# Substitutions in a nanobody designed against a NifU C-terminal domain

The target was a NIF system FeS cluster assembly NifU C-terminal domain-containing protein from Armatimonadota.

Target sequence: MLDEVRDAMVEVQAYARSHGGRIELIGVDEKGNVSVRFRGTCRGCPLSEITLRNGIEQRLREWVPGVRSVIRRD

Starting nanobody, numbered sequentially along the chain: QVQLVESGGGLVQPGGSLRLSCAASGFPISDNAMSWVRQAPGEGFEWVSSIHRSGTIRDGDSAKGRFTTSRDDAKNTLYLQMSNLQPEDTGVYYCATPTRNYDGTYDASWGQGTQVTVSS

Backbone model:
């Protein structure tokens, strides 16, 4: 699953950069929870973070159906 | 070091065609997914298409029916064949690939881009 999520990083980064942010993929657990770190101007912005996280989840599930959620880590 | 250099952009009339190239170095392109992304003037980035390590291609909405993604593993080069170009396709086209940071997290590496302008 990590390999498939890593391969989707470009699409995810295009989406993140369009919303003023950048993300780093930390890892994927056995249940399909994807841990990411938010960077750029969206860091610490609750509304932008919620919109970005939901959009990332939607795109990752299209690539990798086993993805359960996206979890912010810092 | 991963390097990506796009070329083949230019000025074309509506309905025209262009073939973009992305020369990769520092890694075999068969080892990673490769993607095309574009940015129109004053707009955000739009994912165009990706090619998986297996050769499987995934197209975004803007690419379906008009753009064809391919790669040449021997030349380590990614291609985007664009046809029936319209003014809305104007923008900077980037190739990109997932990359691993020193701390083990993953990010993406992007080229500098090549300008495509569709105008009469």
């Amino acid at each position: 699953m990590l390999d498939e999520v890593r391969d989707a990083m470009v699409e995810v980064q295009a989406y993140a950069r369009s919303h003023g942010g950048r993300i780093e993929l930390i890892g994927v657990d056995e249940k399909g929870n994807v841990s990411v770190r938010f960077r750029g101007t969206c860091r610490g912005c609750p509304l932008s973070e919620i919109t970005l996280r939901n959009g990332i989840e939607q795109r990752l599930r299209e690539w990798v159906p086993g993805v359960r959620s996206v979890i912010r880590r810092d | 070091q991963v390097q990506l250099v796009e070329s083949g952009g230019g000025l074309v009339q509506p309905g025209g065609s262009l073939r973009l190239s992305c020369a990769a170095s520092g890694f075999p392109i068969s080892d990673n997914a490769m993607s095309w992304v574009r940015q129109a003037p004053g707009e955000g980035f739009e994912w165009v298409s990706s090619i998986h390590r297996s050769g499987t291609i995934r197209d975004g909405d803007s690419a379906k029916g008009r753009f064809t993604t391919s790669r040449d593993d021997a030349k380590n080069t990614l291609y985007l064949q664009m046809s029936n170009l319209q003014p809305e396709d104007t923008g900077v086209y980037y190739c990109a690939t997932p990359t691993r940071n020193y701390d083990g997290t993953y990010d993406a590496s992007w080229g500098q881009g090549t300008q495509v302008t569709v105008s009469s």

All structures and outcomes below were predicted rather than measured, and may not reflect real binding.

## CDR2 and the target helices

With S50L, predicted binding was essentially unaffected. Serine at this CDR2 position lay against target W63; leucine kept that contact and also reached target D7, while binder A108 lost contact with target Q13. The extra bulk fitted without evident benefit, and the starting design remained the parent.

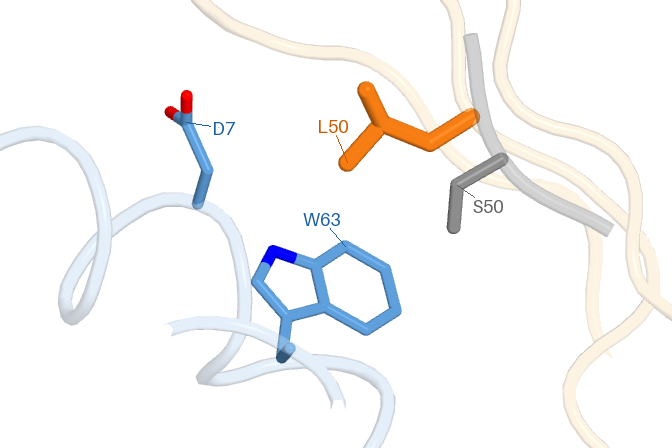
S50L beside target D7 and W63, with the old side chain in gray, the new one in orange and target residues in blue. Dashes in these pictures mark polar contacts in a single prediction; only those that persist from model to model count as bonds in the text.

In a word, the prediction for R53G was neutral. The CDR2 arginine had formed a salt bridge with target D7 but sat near the like-charged target R6, whereas glycine made no lasting contact. Attraction and repulsion may have roughly cancelled. The parent was retained.

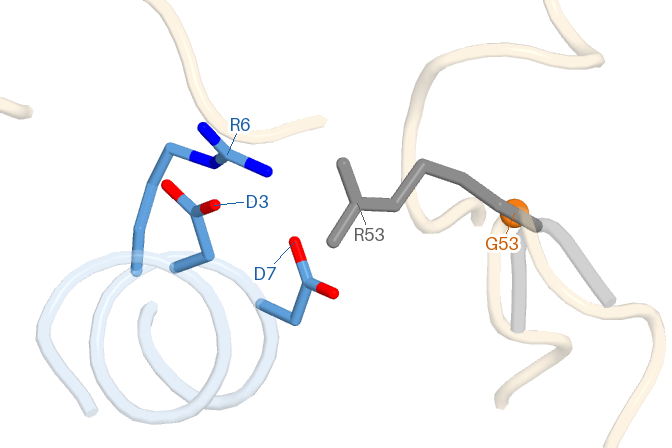
R53G with target D3, R6 and D7.

## CDR3 along the target strand

The computed effect of D107I on binding was negligible. The aspartate had hydrogen-bonded to target Q13 and paired with target R22, but lay close to the acidic target E24. Isoleucine exchanged these interactions for packing against E24, which binder T105 now also touched. The substitution was not kept.

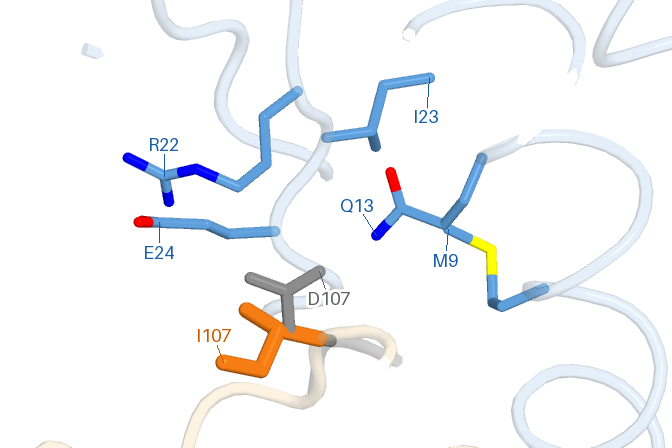
D107I with target M9, Q13, R22, I23 and E24.

With D107S, the complex was expected to form about as readily as the parent's. Serine only grazed target Q13, R22 and I23, while binder H52 gained packing against target D7. Both replacements suggested that the aspartate contributed little overall, perhaps because repulsion offset its salt bridge. The parent again stood.

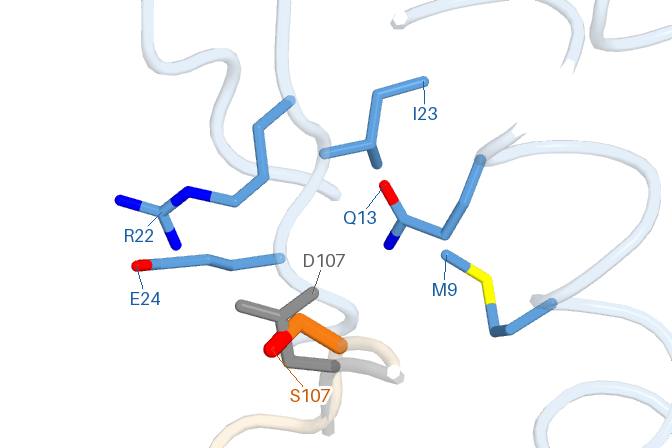
D107S with target M9, Q13, R22, I23 and E24.

The outcome of Y106L for target engagement was a predicted improvement. Tyrosine had rested against target R6 and L25, with a backbone-to-backbone hydrogen bond to L25. Leucine preserved all of this and added target L2 and M9, plausibly fitting the nonpolar patch between helix and strand more closely. This variant became the parent.

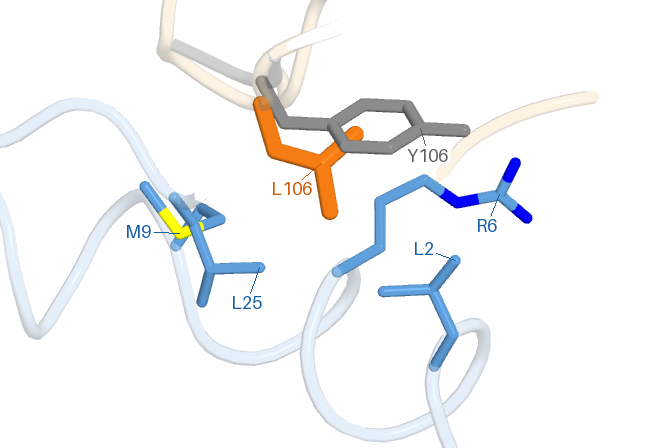
Y106L with target L2, R6, M9 and L25.

## CDR2 and CDR1 around target W63

Relative to this parent, R58I sharply reduced predicted binding. The CDR2 arginine had lain against target W63, but the isoleucine variant could not be placed reliably on the target, so its contacts were unknown. It was discarded.

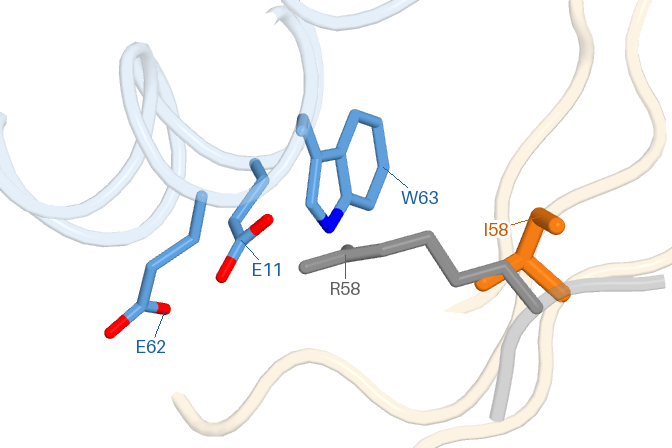
R58I with target E11, E62 and W63.

With R58M, modelled binding suffered severely. Methionine preserved the contact with target W63, although binder W110 lost its contact with target Q13. Packing on W63 was apparently insufficient. Both replacements removed a positive charge near target E11 and E62, which may explain the losses, although R58 formed salt bridges with them in the starting design and not in this parent. Arginine was retained.

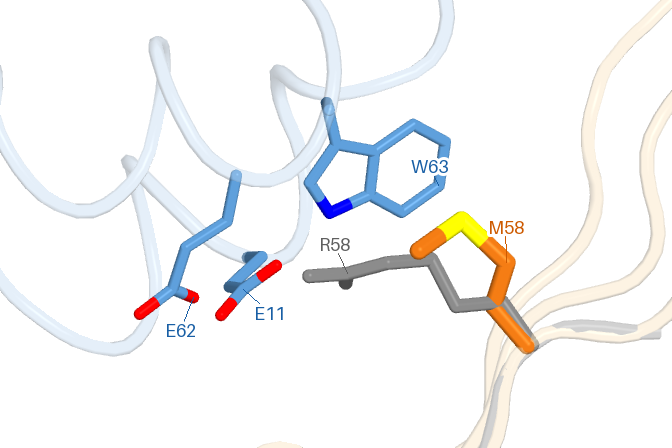
R58M with target E11, E62 and W63.

In a word, A33M was computed to be better. The CDR1 alanine had touched only target D7, whereas methionine also reached target W63, and binder S50 lost its contact with that ring. A long, flexible, nonpolar side chain probably covered the tryptophan better than serine had. The new parent carried A33M/Y106L.

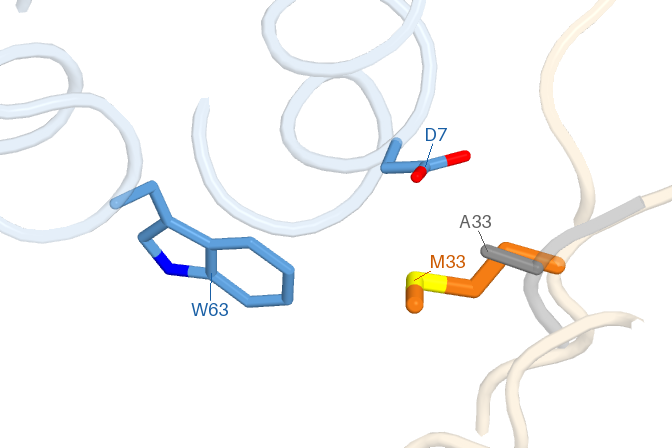
A33M with target D7 and W63.

## CDR3 between helix and strand

The predicted effect of N101S/L106W was strongly detrimental. Binder N101 had brushed target R22 and E24, and serine brushed only E24. Tryptophan retained the contacts with target R6 and L25, including the backbone bond, but lost M9. The hydrogen bond from binder N32 to target R6 and the packing of binder A96 on target V10 also disappeared. This variant alone could not apportion the loss, and neither substitution was kept.

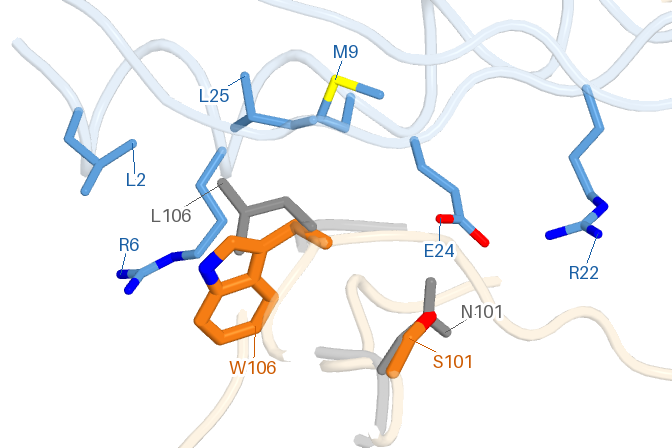
N101S/L106W with target L2, R6, M9, R22, E24 and L25.

With D103W, the complex was expected to form far less readily. The aspartate had made a salt bridge with target R37, despite lying near target E24. The variant had no dependable binding geometry; loss of the charge pair, the bulk of the ring, or both could have been responsible. The parent was unchanged.

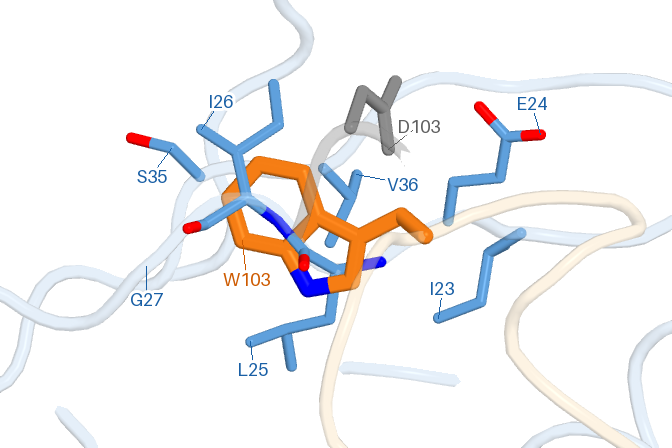
D103W laid onto the parent's pose, with target I23, E24, L25, I26, G27, S35 and V36.

The outcome of L106W alone was a predicted loss. Tryptophan again held target R6 and L25 but not M9, while the contacts from binder N32 to target R6 and binder T105 to target E24 were lost. The double ring was perhaps too large to seat well. The milder decline than with N101S/L106W suggested that N101S had added to the damage. Leucine stayed.

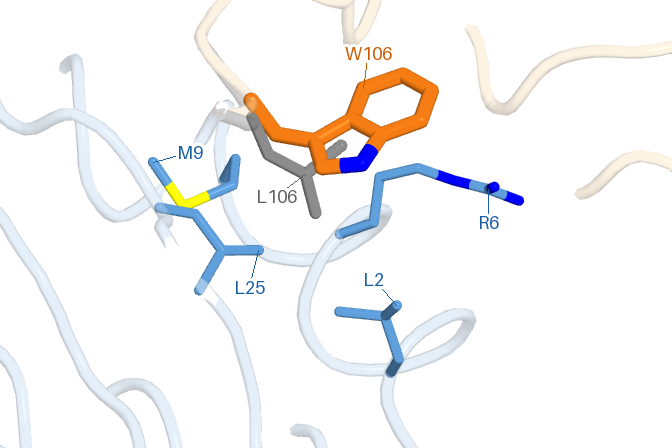
L106W with target L2, R6, M9 and L25.

The T105V variant greatly reduced computed binding. Threonine had lain across target E24, L25 and I26, and with valine no credible complex emerged. The two side chains are similar in shape, which pointed to a role for the hydroxyl, though the contacts did not reveal one. The substitution was rejected.

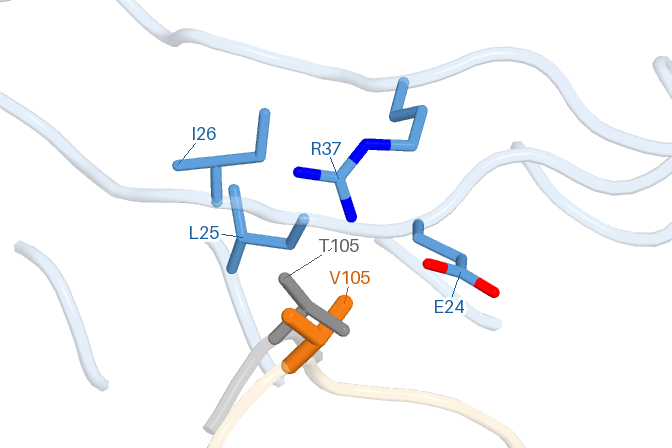
T105V with target E24, L25, I26 and R37.

With L106K, predicted binding deteriorated markedly, and the nanobody's placement was too uncertain to assign contacts. Where leucine had nestled against target R6, M9 and L25, lysine would have brought a positive charge next to an arginine and into largely nonpolar surroundings. It was not carried forward.

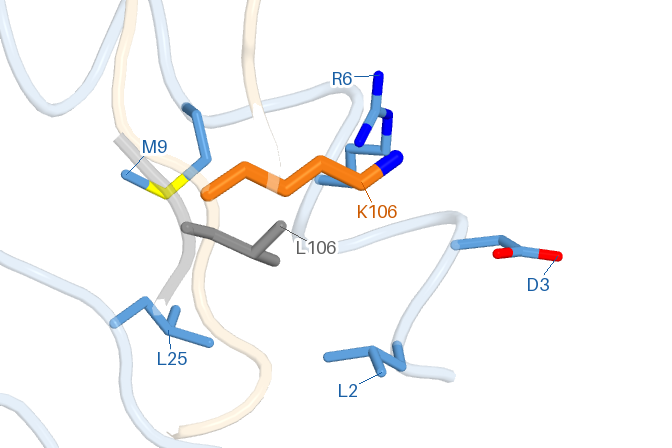
L106K laid onto the parent's pose, with target L2, D3, R6, M9 and L25.

In brief, the prediction for T105V/A108Y was much worse. Valine touched target E24 and I26 but no longer L25. Tyrosine kept alanine's contacts with target V10 and Q13, added M9, and hydrogen-bonded to the backbone of R6 and V10. Around target V10, binder M33 and W47 gained contact while A96 and P98 lost it. Because T105V alone had been so damaging, A108Y could not be judged, except that its added contacts did not rescue the variant. The parent stood.

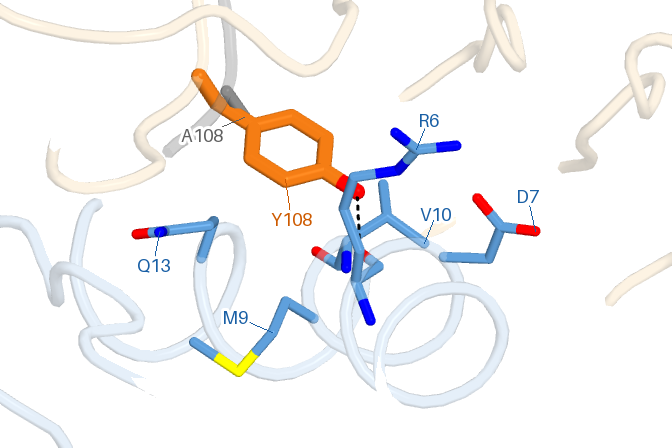
A108Y, from the T105V/A108Y variant, with target R6, D7, M9, V10 and Q13.

The modelled effect of L106S on binding was severely unfavorable. Serine kept the contacts with target R6 and L25, including the backbone bond, and added a hydrogen bond to R6. However, it lost M9, and binder N32 and T105 lost their contacts with target R6 and E24, respectively. A small polar residue probably left the nonpolar patch underfilled, and the variant was dropped.

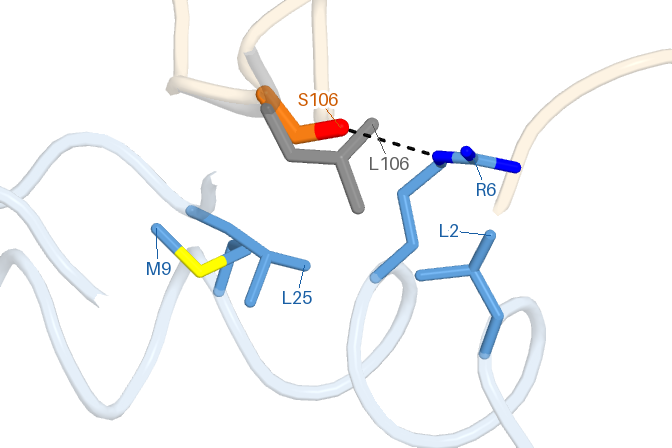
L106S with target L2, R6, M9 and L25.

With P98E/L106Y, the complex was expected to form more readily. Proline in CDR3 had packed against target R6 and V10, whereas glutamate formed a salt bridge with R6. The restored tyrosine held target R6 and L25, with the backbone bond, but gave up M9. Binder F45, W47 and D107 gained packing on target S18, V10 and R22, respectively, while N32 lost its bond to target R6, and H52 and R53 theirs to target D7. Since leucine had earlier outperformed tyrosine, the new salt bridge was a plausible source of the gain, but P98E was never tested alone. Both substitutions were kept.

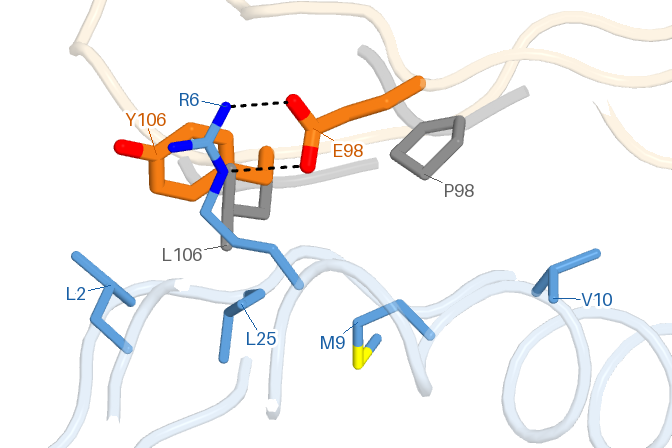
P98E/L106Y with target L2, R6, M9, V10 and L25.

## The interface as a whole

This variant was the best overall, with a confidently modelled interface and far better predicted binding than the starting design. With position 106 back to tyrosine, it differed from the start only by A33M/P98E.

Final sequence: QVQLVESGGGLVQPGGSLRLSCAASGFPISDNMMSWVRQAPGEGFEWVSSIHRSGTIRDGDSAKGRFTTSRDDAKNTLYLQMSNLQPEDTGVYYCATETRNYDGTYDASWGQGTQVTVSS

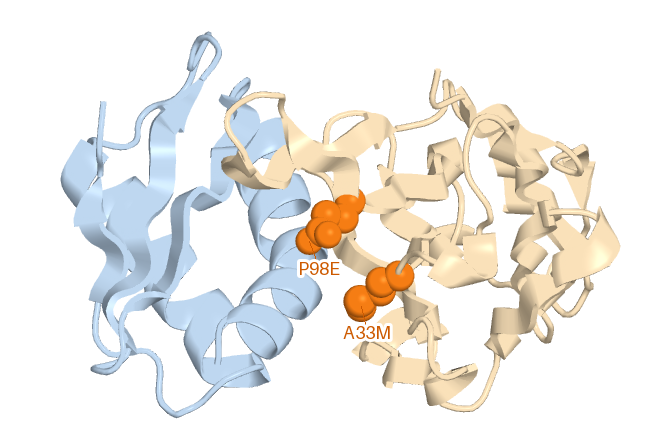
The final complex, with the target in pale blue, the binder in pale orange and the side chains that differ from the start as orange spheres.

On the target's helical face, the predictions favored methionine at binder position 33 to reach W63, arginine at 58 near W63 and its acidic neighbors, and, with tyrosine at 106, glutamate at 98 to pair with R6. The framework residues F45, W47 and W110 covered the helix between target V10 and S18, although they were never varied.

Along the strand, the predictions favored aspartate at binder position 103 opposite target R37, threonine at 105, and probably asparagine at 101, which finally hydrogen-bonded to target E24. Position 106 made the backbone bond to target L25 and suited a substantial, mostly nonpolar side chain, either leucine or tyrosine.

Binder positions 50, 53 and 107 tolerated the changes tried without predicted gain. The predictions argued against nonpolar replacements at 58, tryptophan at 103, valine at 105, and a small polar, positively charged or oversized residue at 106.